The target is an Imm8 family immunity protein from Saccharibacillus.

Target sequence: MLKPELQSFTVAQESCGEEADDFLIQIELDIGAESMQGSETFVIDVISPTRLEKTLELNETEFGRGMLITRNYDVSRVRSSIQKRLQTCSGETWAEIASNLSKYFRWEYD

Starting binder sequence: GPLTELEKVRFARFVRKAREAYESGAPEEMLRHKIERIGEAYSGSDIGERLREAVEIDDVEEAISRLEEIAREVMA

In silico complex, binder last:
Amino acid sequence: MLKPELQSFTVAQESCGEEADDFLIQIELDIGAESMQGSETFVIDVISPTRLEKTLELNETEFGRGMLITRNYDVSRVRSSIQKRLQTCSGETWAEIASNLSKYFRWEYD
Amino acid sequence: GPLTELEKVRFARFVRKAREAYESGAPEEMLRHKIERIGEAYSGSDIGERLREAVEIDDVEEAISRLEEIAREVMA
Repeated sequence: MLKPELQSFTVAQESCGEEADDFLIQIELDIGAESMQGSETFVIDVISPTRLEKTLELNETEFGRGMLITRNYDVSRVRSSIQKRLQTCSGETWAEIASNLSKYFRWEYD
Repeated sequence: GPLTELEKVRFARFVRKAREAYESGAPEEMLRHKIERIGEAYSGSDIGERLREAVEIDDVEEAISRLEEIAREVMA
């Protein structure tokens, strides 16, 4: 059973409002498997409830895939939540791992 | 249909990443997965047939080289 491994965590974009609880931060994640060279890039939007509400004012509905909803932007908590999610995405092959990851993160080829 | 300029840039980037993964020693399974995903992402485009042919090439390095030829042509 191969386990996913976070190889890099990069803030790709930050969109912050005047208030501390109004943010949307896009993070790029390079994820490979333990003891394996290589990775694929996934993306997740770290979004506050306040920002999500503003999005819904513009669009009536929104699908939740690729979102990590959090009250405060705390990088340590965000990273820990992502790491914890990765622990549930093991597989026998890289294709299986990538398929499991894509349930929560947007795969770069999408 | 024809690729937009943004799609061309993204396609070329994906092909470049596949080459980089090959040079870094990524296992064949991961390389094959990348090649197949590139073919799927652009299967409905005007280069879709050529991508399908590249995906069917058994030798991973040769498949990546074919994708690079296509990328050079679309970026020309």

All structures and binding outcomes here were computed, and none was measured experimentally.

## Mutant 1: Glu29Val and Arg37Asn

The verdict on Glu29Val with Arg37Asn, both in the binder's second helix, was reduced predicted binding. Glu29 had hydrogen-bonded to the backbone of the target's Trp94, and Arg37 had lain against the target's Trp107 and Tyr109. Valine cannot make that side-chain bond and asparagine has less reach, so either could explain why the mutant had no reliable placement.

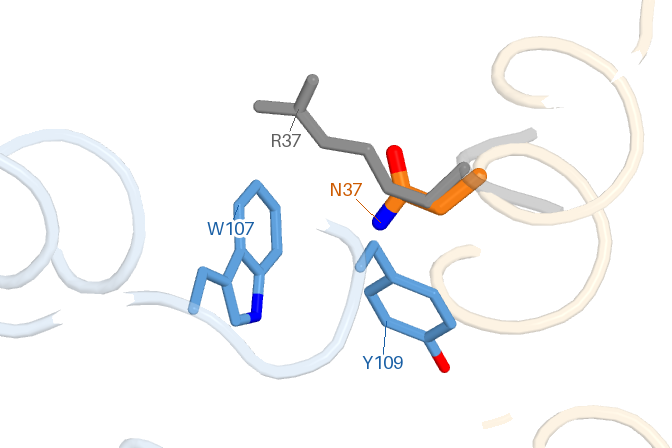
Arg37Asn beside the target's Trp107 and Tyr109, with the old side chain gray, the new one orange and target residues blue. Each close-up shows one of several predicted models, with close polar atoms joined by dashes; the discussion ignores those that don't recur across predictions.

## Mutant 2: Met30Tyr

The binder with Met30Tyr was predicted to underperform the parent sequence. Met30, in the second helix, had nestled among the target's Met36, Gly38, Ser39 and Trp94. With tyrosine the binding mode became uncertain, perhaps because a rigid ring could not follow a surface that suited flexible methionine.

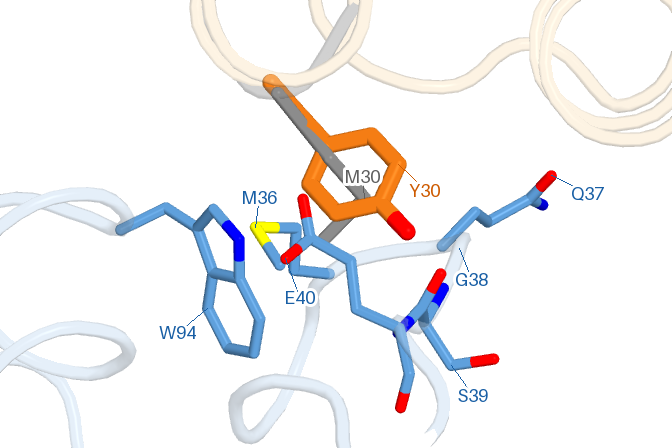
Met30Tyr laid onto the parent's pose, with the target's Met36 through Glu40 and Trp94.

## Mutant 3: Arg10Trp, Arg13Val and Ala26Val

The modelled affinity conferred by Arg10Trp, Arg13Val and Ala26Val trailed that of the parent sequence, and no convincing complex emerged. Arg10, in the first helix, had hydrogen-bonded to the backbone of the target's Glu108 and Asp110, whereas Arg13 and Ala26 only grazed the target. Removing two positive charges beside an acidic stretch may have hurt, though no change was isolated.

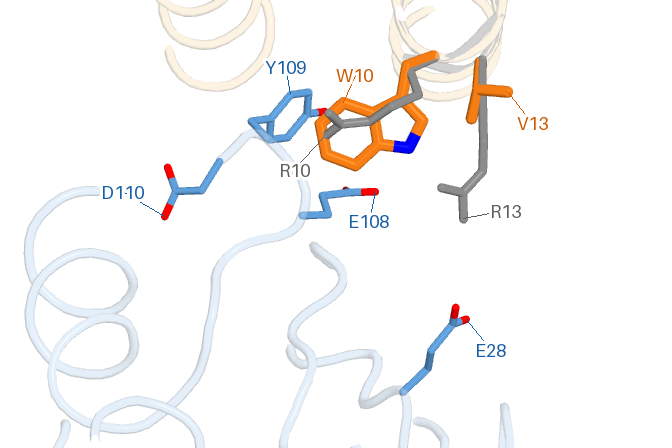
Arg10Trp and Arg13Val laid onto the parent's pose, near the target's Glu28, Glu108, Tyr109 and Asp110.

## Mutant 4: Met30Ala and Lys34Asn

For Met30Ala with Lys34Asn, the prediction was weaker binding, with no dependable pose. Alanine gave up most of the side chain that had met the target's Met36 and Trp94. One helical turn along, asparagine was probably too short to replace Lys34, which had hydrogen-bonded to the target's Ser39 backbone and rested on its Glu40.

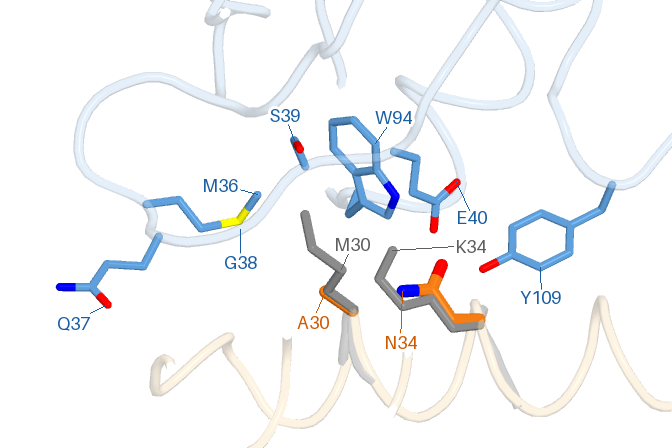
Met30Ala and Lys34Asn laid onto the parent's pose, with the target's Met36 through Glu40, Trp94 and Tyr109.

## Mutant 5: Phe14Ala and Arg37Gln

The binder with Phe14Ala and Arg37Gln roughly matched the parent sequence in predicted binding. In the first helix, Ala14 kept phenylalanine's contact with the target's Tyr109 but not Glu108, while the new glutamine touched Trp107 and let go of Tyr109. The binder's Arg10 lost its backbone hydrogen bonds, but its Arg13 gained a salt bridge to Glu108, possibly compensating. The parent was retained.

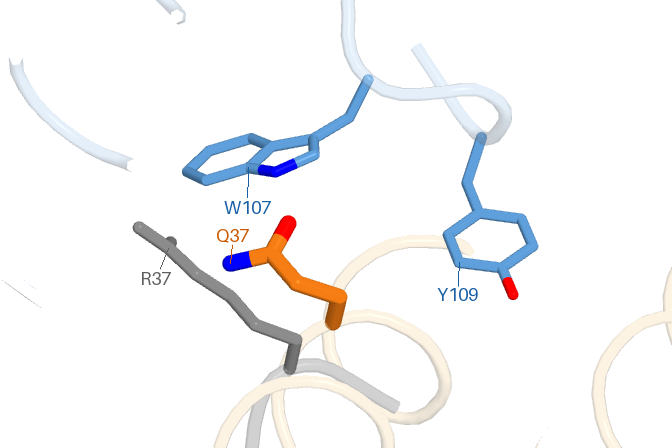
Arg37Gln beside the target's Trp107 and Tyr109.

## Mutant 6: Arg13Pro and Arg37Lys

The affinity computed for Arg13Pro with Arg37Lys fell below the parent's, and the binder could not be placed with confidence. Lysine kept the charge beside the target's Trp107 and Tyr109 but lacked arginine's flat guanidinium group. Arg13 had made little contact, yet proline could have disrupted the first helix, so lysine was not necessarily responsible.

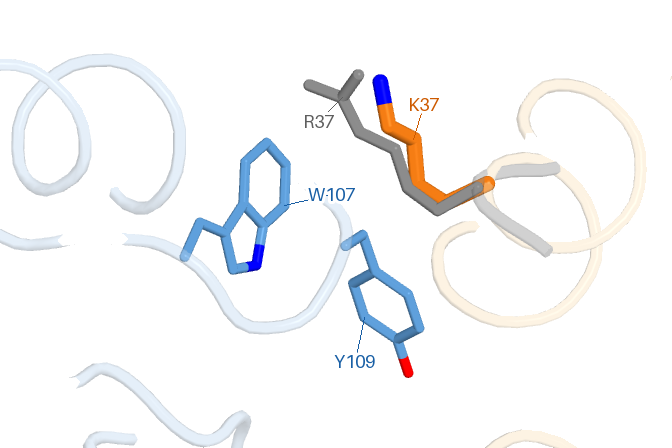
Arg37Lys beside the target's Trp107 and Tyr109.

## Mutant 7: Phe14Trp

The verdict on Phe14Trp was essentially unchanged predicted binding, and it was not kept. Tryptophan still met the target's Tyr109, but the Glu108 contact disappeared, as did the backbone hydrogen bonds from the binder's Arg10. With alanine also tolerated in mutant 5, size seemed to matter little at position 14.

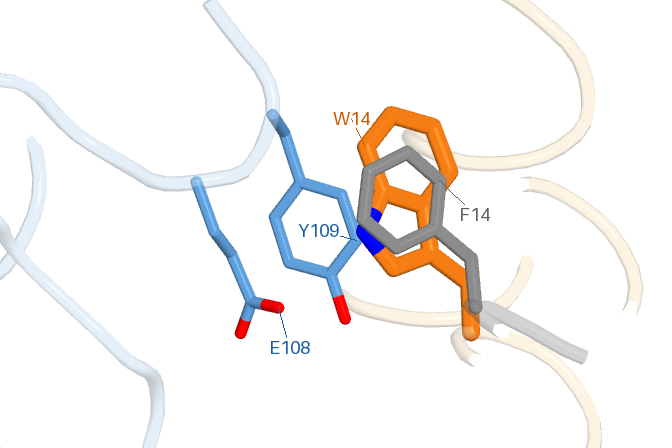
Phe14Trp beside the target's Glu108 and Tyr109.

## Mutant 8: Met30Trp and Arg37Phe

The binder with Met30Trp and Arg37Phe did worse than the parent sequence in the prediction, finding no well-defined position. Phenylalanine might in principle have stacked against the target's Trp107 or Tyr109. Tryptophan, however, put a ring into methionine's site beside the target's Met36 and Trp94, where tyrosine alone had already fared poorly.

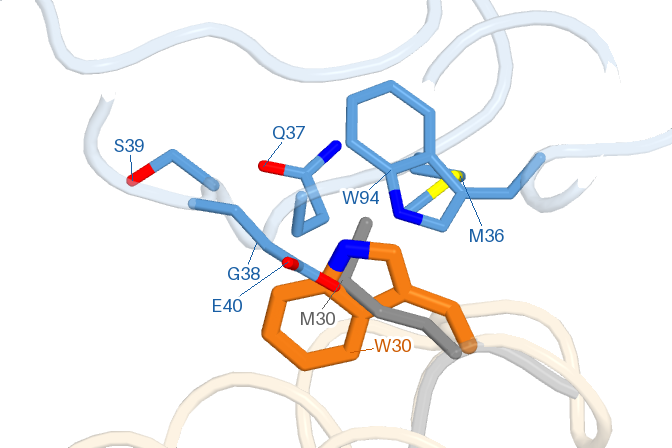
Met30Trp with the target's Met36 through Glu40 and Trp94.

## Mutant 9: His33Lys

The expected affinity with His33Lys trailed the parent's. From the second helix, His33 had hydrogen-bonded to the target's Glu40 while fitting against its Trp94, Ala95 and Trp107. Lysine could offer a charge to Glu40, yet the pose became unreliable, suggesting that the compact, flat ring mattered.

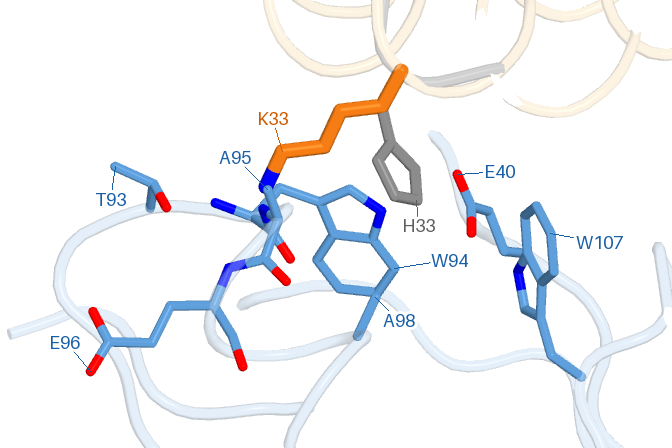
His33Lys laid onto the parent's pose, among target residues including Glu40, Trp94, Ala95 and Trp107.

## Mutant 10: Pro27Ser and Ser43Ala

For Pro27Ser with Ser43Ala, the verdict was greatly improved predicted binding, and this became the parent sequence. In the loop before the second helix, Pro27 had leaned on the target's Met36. Ser27 instead made a backbone-to-backbone hydrogen bond with the target's Gln37, and the binder's Met30 gained contact with Glu40.

Replacing proline frees an amide hydrogen and relaxes the backbone, which plausibly let the loops pair. Position 43 had no persistent target contact either way, but an indirect contribution could not be excluded.

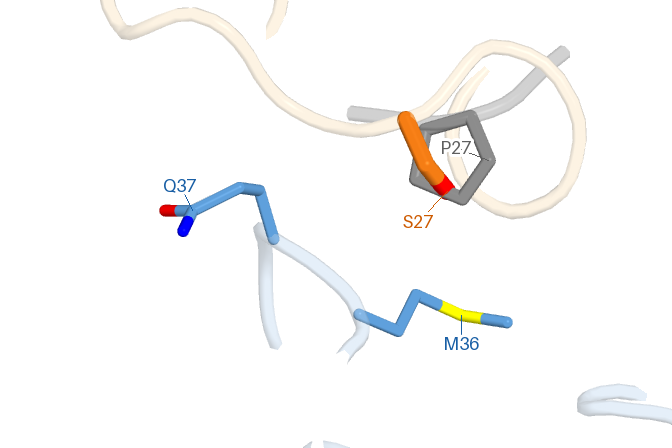
Pro27Ser beside the target's Met36 and Gln37.

## Mutant 11: Ala26Thr

The binder with Ala26Thr about equalled the new parent sequence in modelled binding and was not carried forward. Alanine had only skimmed the target's Gln37 and Gly38, while threonine settled against Gly38. The binder's Lys17 lost its hydrogen bond to the target's Thr41, perhaps cancelling that gain.

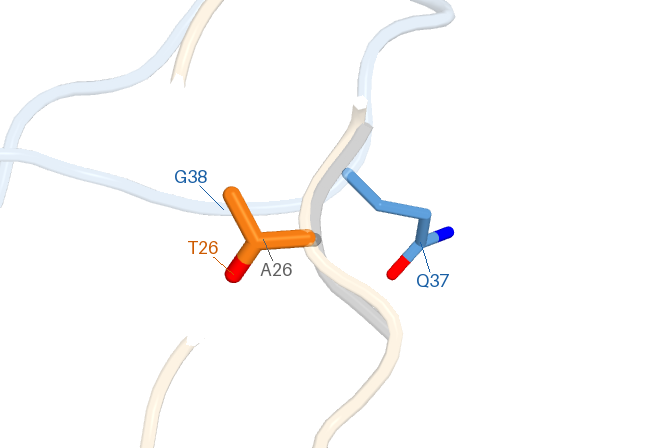
Ala26Thr beside the target's Gln37 and Gly38.

## Mutant 12: Glu29Leu and Lys34Arg

The predicted affinity from Glu29Leu and Lys34Arg fell far below the parent's, with no trustworthy complex. Leucine could not reproduce Glu29's hydrogen bond to the target's Trp94 backbone. Arginine preserved the charge of Lys34, but its broader tip may have fitted poorly by the target's Ser39 and Glu40.

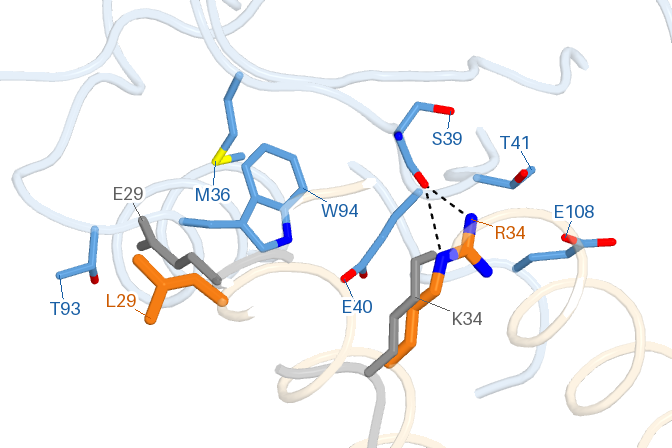
Lys34Arg and Glu29Leu among target residues including Ser39, Glu40, Thr93 and Trp94.

## Mutant 13: Phe14Tyr, Glu29Ile and Arg37Tyr

The verdict on Phe14Tyr, Glu29Ile and Arg37Tyr was sharply reduced predicted binding, and the docking was uncertain. Both new tyrosines replaced residues that had touched the target's Tyr109, and might have crowded it. Isoleucine also removed the hydrogen bond to the target's Trp94, a loss shared with mutants 1 and 12.

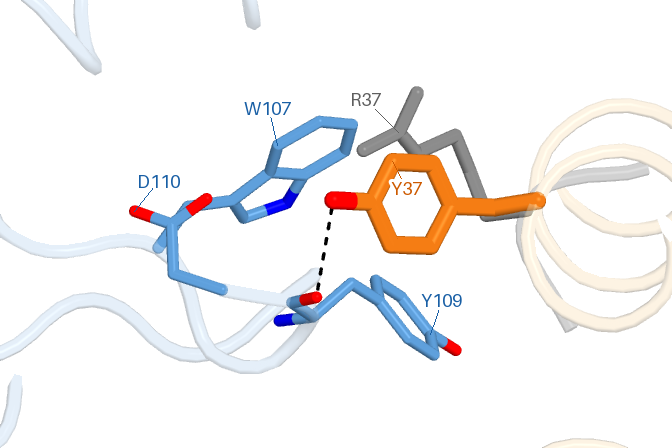
Arg37Tyr beside the target's Trp107, Tyr109 and Asp110.

## Mutant 14: Lys17Asn and Glu29Met

The binder with Lys17Asn and Glu29Met was computed to underperform the parent sequence by a wide margin. In the first helix, Lys17 had formed a salt bridge with the target's Glu108 and a hydrogen bond with its Thr41, whereas Asn17 merely brushed Glu108 and Tyr109. Met29 lay against the target's Met36, Thr93 and Trp94 but lacked glutamate's hydrogen bond. That packing apparently could not repay the polar losses.

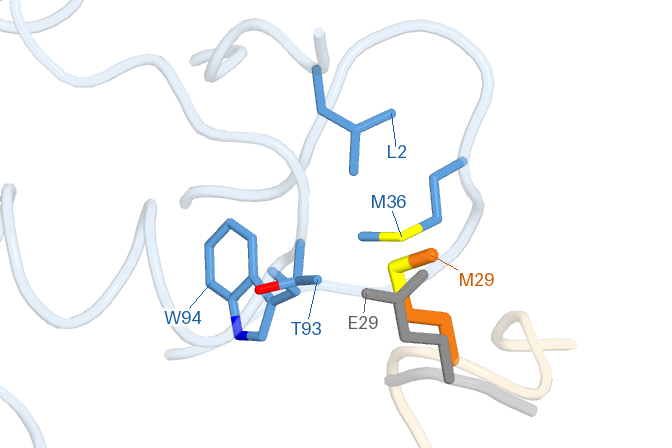
Glu29Met with the target's Leu2, Met36, Thr93 and Trp94.

## Mutant 15: Arg37Met

The modelled affinity conferred by Arg37Met exceeded that of the parent sequence, and the change was kept. Methionine touched the same target residues as arginine, Trp107 and Tyr109, so the contacts alone did not explain the gain. Possibly its flexible, nonpolar chain covered those rings without the cost of partly burying a charge.

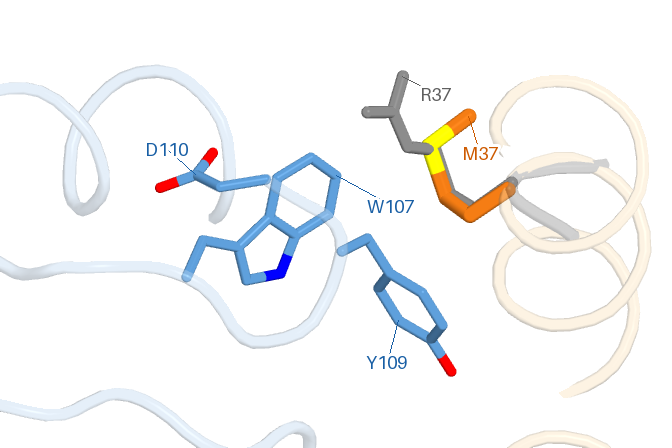
Arg37Met beside the target's Trp107, Tyr109 and Asp110.

## Mutant 16: Phe14Leu, Ala26Ser and Ala41Val

For Phe14Leu, Ala26Ser and Ala41Val, the verdict was improved predicted binding, and all were kept. Leu14 held the target's Tyr109 but released Glu108, and Ser26 remained as peripheral as alanine. In the second helix, Val41 reached Tyr109 where alanine had made no lasting contact, and the binder's Lys34 also settled against that ring. Fuller enclosure of Tyr109 was a plausible cause, though no change was tested alone.

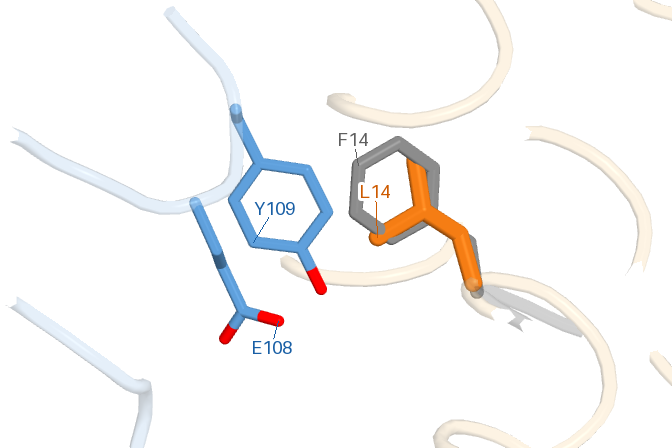
Phe14Leu beside the target's Glu108 and Tyr109.

## What the target wants from a binder

The best design was mutant 16, carrying Phe14Leu, Ala26Ser, Pro27Ser, Arg37Met, Ala41Val and Ser43Ala. It had a confidently modelled interface and was predicted to bind far better than the start.

Final binder sequence: GPLTELEKVRFARLVRKAREAYESGSSEEMLRHKIEMIGEVYAGSDIGERLREAVEIDDVEEAISRLEEIAREVMA

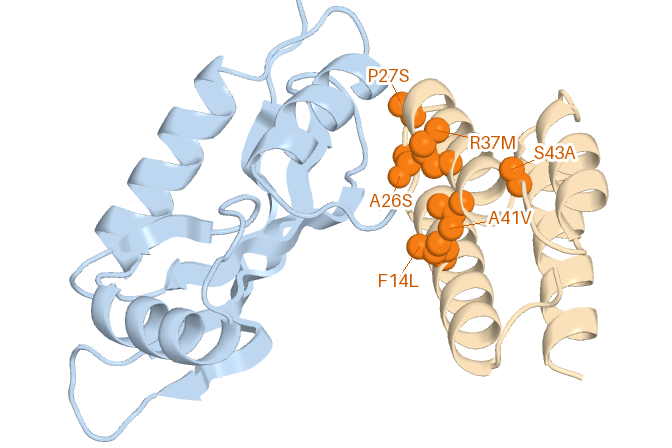
The final complex, with the target pale blue, the binder pale orange and side chains that differ from the start as orange spheres.

The predictions favor nonpolar, nonaromatic side chains around the target's Trp107 and Tyr109: methionine at binder position 37, the only improvement isolated, with leucine at 14 and valine at 41. They also favor serine over proline at binder position 27, pairing with the target's Gln37 backbone, although that large gain came together with Ser43Ala.

The binder's Met30 and His33 appear to carry the center of the interface against the target's Trp94, the first as a flexible hydrophobic chain and the second as a small ring that also bonds to Glu40. Around them, the predictions favor keeping Lys17 for the target's Glu108 and Thr41, Glu29 for its Trp94 backbone and Lys34 for its Ser39 backbone, though these were only changed in combination. The binder's Arg10 seems less critical, since its hydrogen bonds could lapse at little predicted cost, and positions 14 and 26 tolerated some variety.

The clearest things to avoid in the binder are tyrosine at 30 and lysine at 33. Mutants with tryptophan or alanine at 30, a hydrophobic residue at 29, an aromatic at 37 or proline in the first helix were also predicted to bind worse, but always alongside other changes.